Mutations in a nanobody designed against a bacterial DUF1064 protein

The site on this bacterial DUF1064 domain-containing protein sets aromatic and aliphatic side chains among arginines, so a binder must cover nonpolar surface while accommodating positive charge. All structures and binding outcomes here are computed predictions, not measurements.

Target: MKKKSYRGTRCEKRTMSKCADGVARTYSVLESKYADKLEADPNVKEFRCQVLLEGLDIGKYCSDFVATKVDGELMVRECVYRKHLTKPMTAKLLDASRNFWRRRWVEDWGIVVDKKEDADGEKPTD

Starting nanobody: QVQLVESGGGSVQAGGSLRLSCAASGSVTLNDVSGWFRQAPGKEREGVAALMGFIGHTYYADSVKGRFTVSLDNAKNTVYLQMNSLKPEDTALYYCAADFEGPGPGRIKGDVKYWGQGTQVTVSA

Modelled complex:
């Protein structure tokens, strides 16, 4: 079970020099914008998109971004739209990701959310 | 049942090099967290090098940084430890380890699920 495929979002592929295999694969505007931030960040040496986390009780899940910082430490970021933050399944998936990475000594774990302005603009006005 | 098999140990003079190999069999994967520990006589077993294979990220004990290199060949299901500029202090029984986790100093610590039998490395002055 992957949070990204649930929405039917198409994969956007872009050539990015800091992406480990040369191509960034993103499944939302939020992810696309964050990939741009990683590419421009002088503290980021390299990053990977859609890193599969094996062995989770909740099933298959991909972390959106795993970056190697210039000091050699890892950073993990999960992109989540604000409208999903109150959903119990979102909390379960984020918890599973956080625990996975903490057990592998990655402490720099966080979420990336859309701006409040962008979140309002994405919803239909009805 | 032994699922991790080390090889490549032996005797070498200080300044020399050795390459240890550890082949995994059965259901044991080296692509998550795998690596090497060592135990010298009268000392506690200590972590030497570890690899988070699925993202290619490595960790080393301070005492071996710059001299030792851990690597993984997924096709052969084999993890390696290249040991250069060996010192008498590196003399120990070296163990392959897989499926270990937990926070700790040096990031090469935690409960190890799979151990190899060990291979002896002896470095003479």
């Amino acid at each position: 079970m992957k949070k990204k495929s649930y929405r039917g979002t198409r994969c956007e592929k872009r050539t990015m020099s800091k992406c480990a295999d040369g191509v960034a694969r993103t499944y939302s505007v939020l992810e696309s914008k964050y990939a741009d931030k990683l590419e421009a960040d002088p503290n980021v040496k390299e990053f990977r998109c859609q890193v599969l986390l094996e062995g989770l009780d909740i099933g298959k899940y991909c972390s959106d971004f795993v970056a190697t910082k210039v000091d050699g430490e890892l950073m993990v970021r999960e992109c989540v739209y604000r409208k999903h933050l109150t959903k119990p399944m979102t909390a379960k998936l984020l918890d599973a990701s956080r625990n996975f990475w903490r057990r592998r000594w990655v402490e720099d774990w966080g979420i990336v959310v859309d701006k409040k302005e962008d979140a309002d603009g994405e919803k239909p006005t009805d | 049942q032994v699922q991790l098999v080390e090889s490549g140990g032996g005797s070498v003079q200080a300044g020399g090099s050795l390459r240890l190999s550890c082949a995994a069999s059965g259901s044991v994967t080296l692509n998550d967290v795998s690596g090497w520990f060592r135990q010298a006589p009268g000392k506690e077993r200590e972590g030497v090098a570890a690899l988070m294979g699925f993202i290619g990220h490595t960790y080393y004990a301070d005492s071996v940084k710059g001299r030792f290199t851990v690597s993984l060949d997924n096709a052969k299901n084999t993890v390696y430890l290249q040991m250069n500029s060996l010192k008498p202090e590196d003399t120990a029984l070296y163990y392959c380890a897989a499926d270990f986790e937990g926070p700790g100093p040096g990031r090469i610590k935690g409960d190890v699920k799979y151990w190899g039998q060990g291979t002896q490395v002896t470095v003479s002055a």

Numbering is sequential along each chain, not by an antibody scheme. At the start, the binder's CDR1 pairs Asp32 with target Arg104, CDR2 lies across target Val51, Leu74, Phe100 and Trp101, and CDR3 reaches target Arg103 and Trp105. Every mutation is in the binder.

With leucine in place of Met52 (CDR2) and valine in place of Lys109 (CDR3), the first candidate is expected to bind more tightly. Leucine keeps methionine's contact with target Arg104 and trades target Leu74 for Trp105, whose flat ring may suit a branched hydrocarbon. Neither residue at 109 makes steady contact, though that mutation may still contribute. Both are carried forward into the running best.

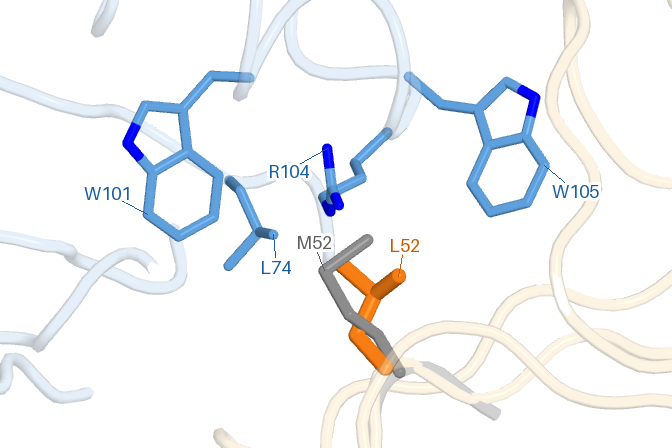
Leucine in place of Met52 near target Leu74, Arg104 and Trp105, with the old side chain gray, the new one orange and target residues blue. Dashes in these pictures mark polar contacts in a single prediction; the text follows the consensus of the predictions, so the two can differ.

Lysine in place of Asp32, histidine in place of Ile55 and arginine in place of Tyr59: a far worse binder by prediction. No reliable pose emerges. In the running best, Asp32 forms a salt bridge with target Arg104, Tyr59 hydrogen-bonds to that arginine's backbone, and Ile55 covers a largely nonpolar patch. Two added positive charges near an arginine are plausibly repelled.

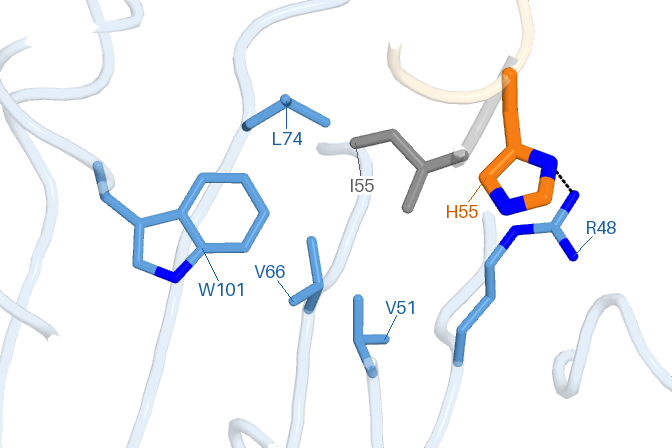
Histidine in place of Ile55, with target Arg48, Val51, Leu74 and Trp101.

The candidate with aspartate in place of Phe54, proline in place of Ile55 and serine in place of Pro103 is predicted to bind much worse. The model cannot place it confidently. Phe54 ordinarily nestles among target Val51, Phe100, Trp101 and Arg104, where a carboxylate would be costly to bury. Proline also lacks the amide hydrogen that position 55 may need for its backbone bond to target Arg48.

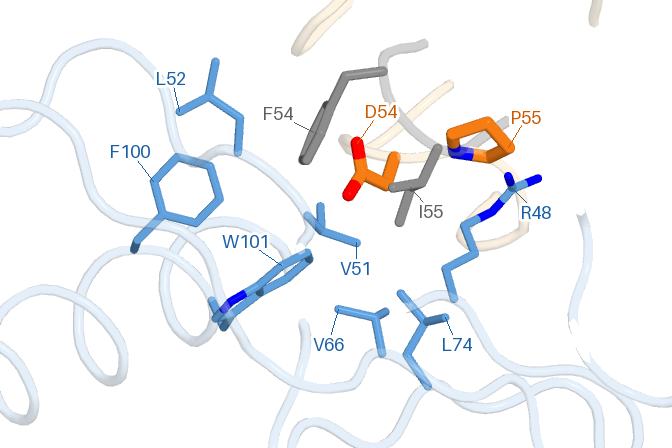
Proline in place of Ile55 and aspartate in place of Phe54, overlaid on the earlier pose beside target Arg48, Val51, Phe100 and Trp101.

With tyrosine in place of Asp32 and asparagine in place of the binder's Phe100, modelled engagement is far worse than for the running best. The pose is uncertain, but the mutations remove both the charge paired with target Arg104 and a CDR3 ring resting on target Trp105. Either loss could be responsible.

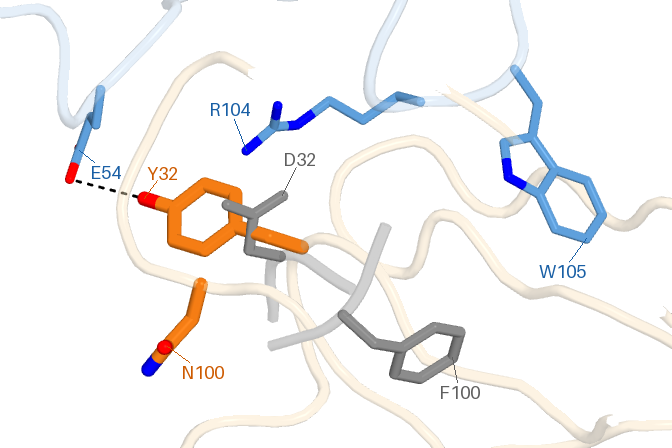
Tyrosine in place of Asp32 and asparagine in place of binder Phe100, with target Arg104 and Trp105.

A candidate with methionine in place of Leu52 and valine in place of Ile55 is predicted to show weaker binding than the running best. Methionine returns to target Leu74 and gives up Trp105. Valine, one carbon shorter than isoleucine, holds target Arg48 and Val51 but no longer reaches Leu74 or Trp101. Reduced cover of the two tryptophans may explain the decline.

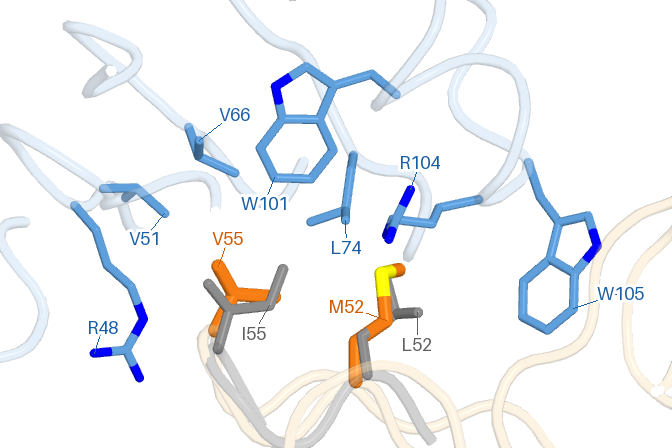
Valine in place of Ile55 and methionine in place of Leu52, with target Val51, Leu74, Trp101 and Trp105.

With valine in place of Ile55, aspartate in place of Gly56 and serine in place of Pro103, the binder is expected to bind more tightly. Valine sheds the same contacts as before, so their loss is apparently affordable. Asp56 only grazes target Arg48, although their opposite charges may help, and Ser103, like proline, just brushes target Trp105. Binder Val33 gains contact with target Arg104. No single mutation can be credited, and all three join the running best.

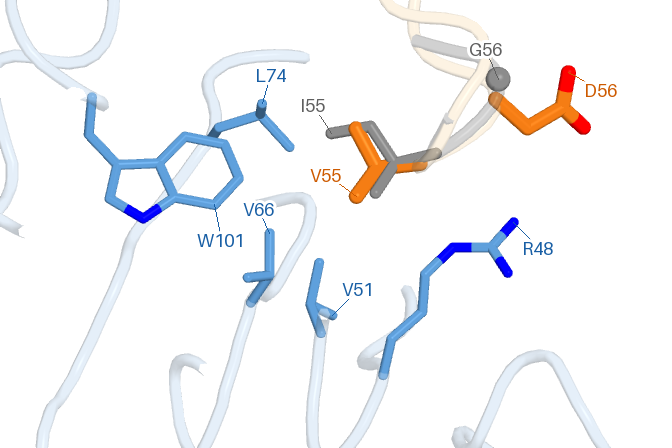
Valine in place of Ile55 and aspartate in place of Gly56, with target Arg48, Val51 and Leu74.

Phenylalanine in place of Leu52 and alanine in place of Phe54: a much worse predicted binder. Phe52 keeps leucine's partners, but Ala54 holds none of the four target residues its predecessor touched. Neighboring Val55 also slips from target Arg48 and Val51 toward Trp101. A methyl group seems too small to replace the ring.

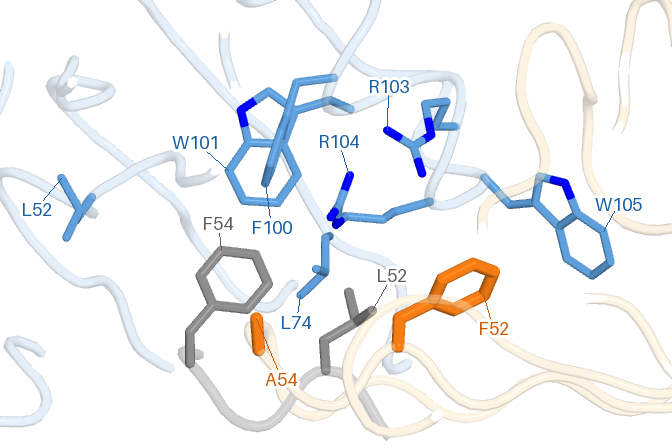
Alanine in place of Phe54 and phenylalanine in place of Leu52, with target Phe100, Trp101, Arg104 and Trp105.

The candidate with serine in place of Thr29 (CDR1) and leucine in place of binder Phe100 is predicted to bind about as well. Position 29 makes no steady contact either way. Leu100 lies against target Arg103 and Arg104 instead of Trp105, while binder Glu101 loses its salt bridge to Arg103. Gains and losses may cancel, and the running best stands.

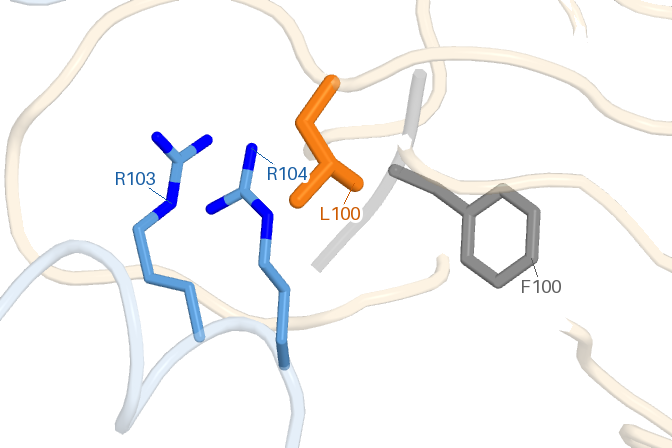
Leucine in place of binder Phe100 near target Arg103 and Arg104, with the old binder overlaid on the new pose.

With serine in place of Leu52 and asparagine in place of Gly102 (CDR3), the target is engaged far worse in the model. The small, polar serine loses target Trp105. Asn102 exchanges glycine's backbone hydrogen bond to Trp105 for a bond to the backbone of target Arg102. The pose shifts and binder Phe54 loses most of its partners, which probably outweighs the new contacts.

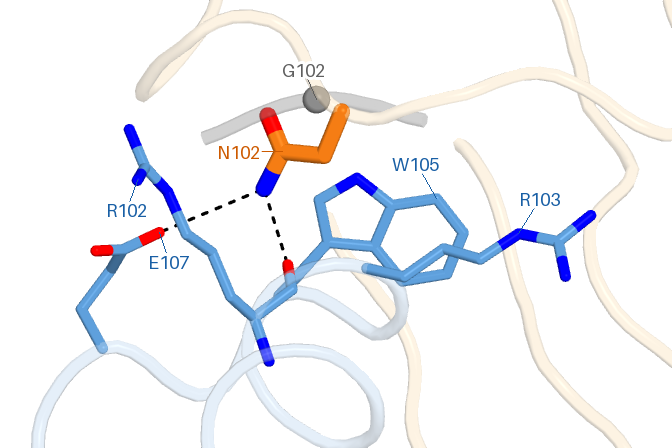
Asparagine in place of Gly102 near target Arg102, Arg103 and Trp105, with the old binder overlaid on the new pose.

A candidate with isoleucine in place of Val33, valine in place of Phe54 and isoleucine in place of Tyr59 is expected to bind far more weakly than the running best. It yields no dependable pose. All three replacements are hydrophobic, but two aromatic rings disappear, along with the hydroxyl that can bond to the backbone of target Arg104. Nonpolar character alone appears insufficient.

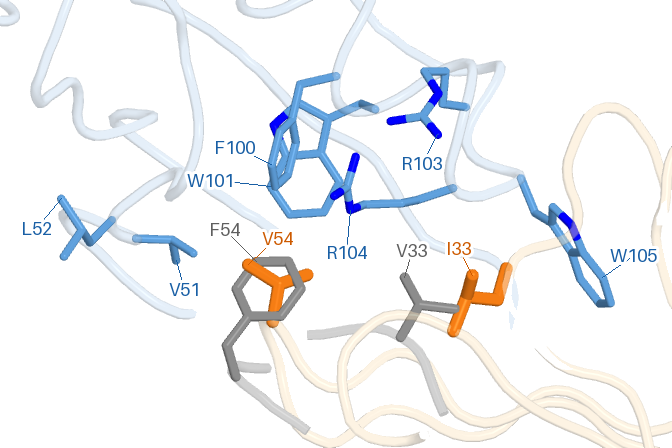
Valine in place of Phe54 and isoleucine in place of Val33, with target Phe100, Trp101, Arg104 and Trp105.

With histidine in place of Phe54 and glutamine in place of Gly102, the binder is expected to bind much less tightly. The more polar ring leaves the hydrophobic cluster to hydrogen-bond with target Glu54, seemingly a poor exchange. Gln102 keeps the backbone bond to target Trp105, but binder Tyr59 loses its hydrogen bond and Glu101 its salt bridge.

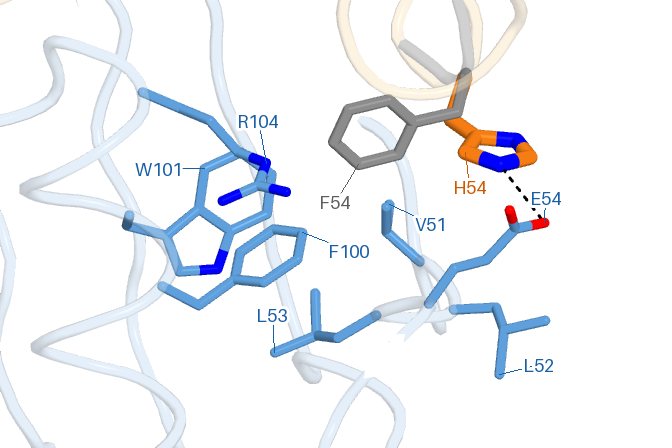
Histidine in place of Phe54, with target Val51, Glu54, Phe100 and Trp101.

Isoleucine in place of Leu52 and asparagine in place of Asp56: a worse binder, as computed. Both retain their predecessors' contacts, although binder Val55 loses target Val51. The contacts explain little here; altered branching at 52 or the missing negative charge near target Arg48 could matter.

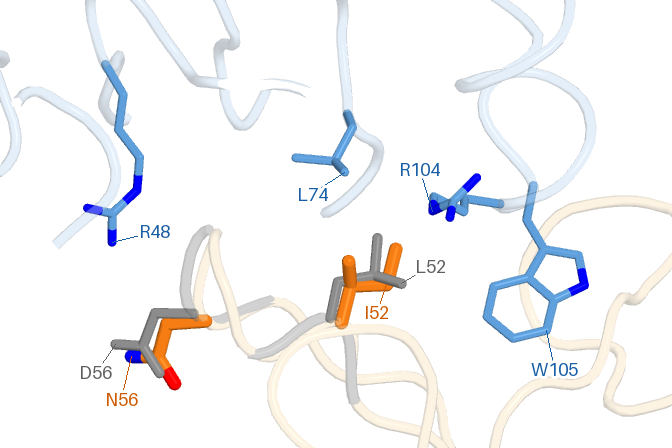
Isoleucine in place of Leu52 and asparagine in place of Asp56, with target Arg48, Arg104 and Trp105.

The candidate with asparagine in place of Asp99 and leucine in place of binder Phe100 is predicted to bind better. Position 99 makes no steady contact, and this time Leu100 stays on target Trp105. Binder Val109 gains a backbone hydrogen bond to Trp105, while Leu52 loses that tryptophan and His57 its bond to target Gly72. Since Leu100 gave no gain alongside Ser29, neutralizing Asp99 may help by resettling CDR3. Both mutations enter the running best.

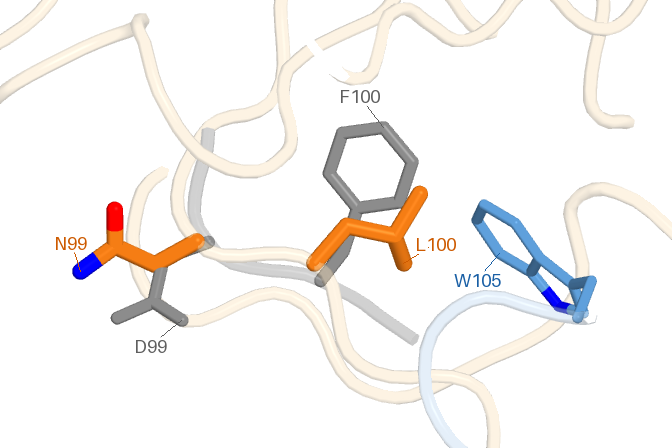
Leucine in place of binder Phe100 and asparagine in place of Asp99, with target Trp105.

With methionine in place of His57 and leucine in place of Val109, predicted engagement falls far below that of the running best. Methionine still touches target Leu74, but Leu109 loses the backbone bond to target Trp105. Binder Leu100 moves from Trp105 to Arg103, and Phe54 loses target Arg104. These modest substitutions appear to unsettle both loops.

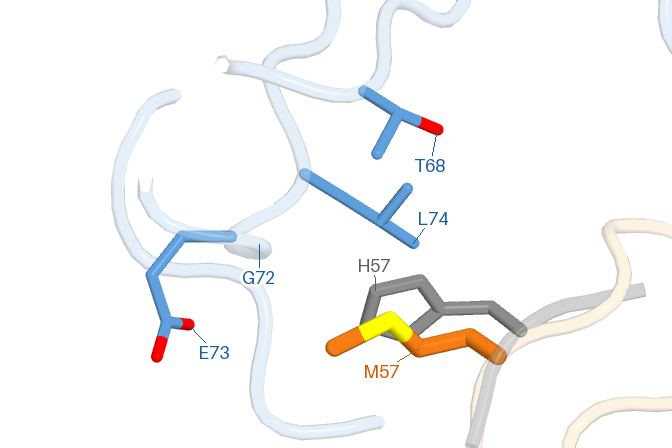
Methionine in place of His57, with target Thr68, Gly72, Glu73 and Leu74.

A candidate with glutamate in place of Asp56, alanine in place of Gly102 and phenylalanine in place of Gly106 is predicted to bind far more weakly. The longer Glu56 forms a salt bridge with target Arg48, but Ala102 switches its backbone bond from target Arg103 to Trp105, and Phe106 finds no steady partner. Binder Arg107 loses its salt bridge to target Glu73, and Val109 its bond to Trp105. CDR3 may depend on the backbone freedom of its glycines.

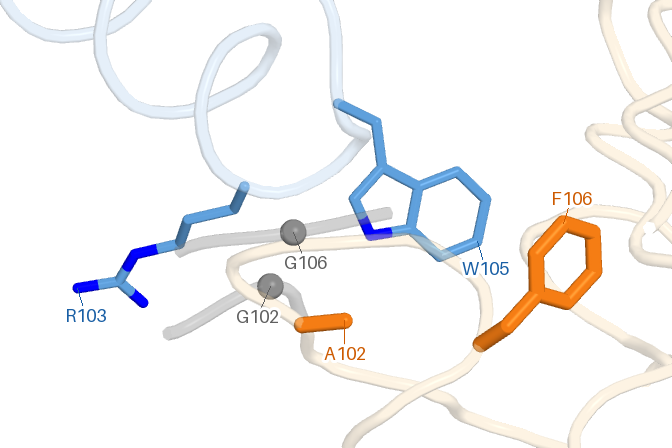
Alanine in place of Gly102 and phenylalanine in place of Gly106, with target Arg103 and Trp105.

The best design overall carries Leu52, Val55, Asp56, Asn99, Leu100, Ser103 and Val109. It has a confidently modelled interface and is predicted to bind far better than the starting nanobody.

Final nanobody: QVQLVESGGGSVQAGGSLRLSCAASGSVTLNDVSGWFRQAPGKEREGVAALLGFVDHTYYADSVKGRFTVSLDNAKNTVYLQMNSLKPEDTALYYCAANLEGSGPGRIVGDVKYWGQGTQVTVSA

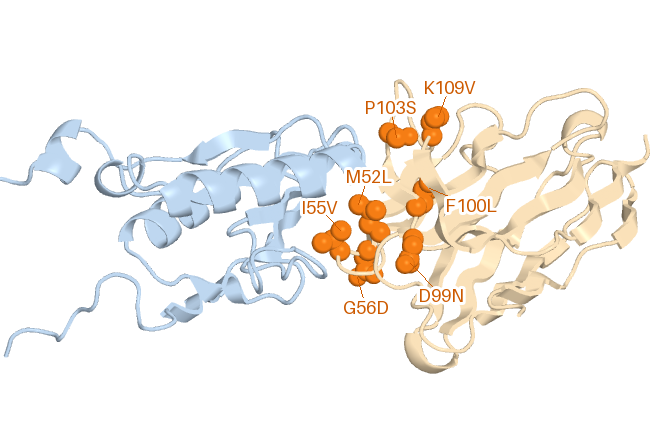
The final complex, with the target pale blue, the binder pale orange and side chains that differ from the start as orange spheres.

For this target, the predictions favor phenylalanine at binder position 54, against target Val51, Phe100, Trp101 and Arg104, flanked by leucine at 52 and valine or isoleucine at 55. They favor surrounding target Arg104 with an acidic Asp32, a nonpolar Val33 and the hydrogen-bonding Tyr59. Target Trp105 is best met by a hydrophobic residue at 100 and the backbone of Val109, with Gly102 and Arg107 holding CDR3 against target Arg103 and Glu73. The predictions disfavor small or polar residues at 54, added positive charge near target Arg104, and any side chain at 102. Because the mutations were all tested in combination, these preferences for individual positions remain inferences.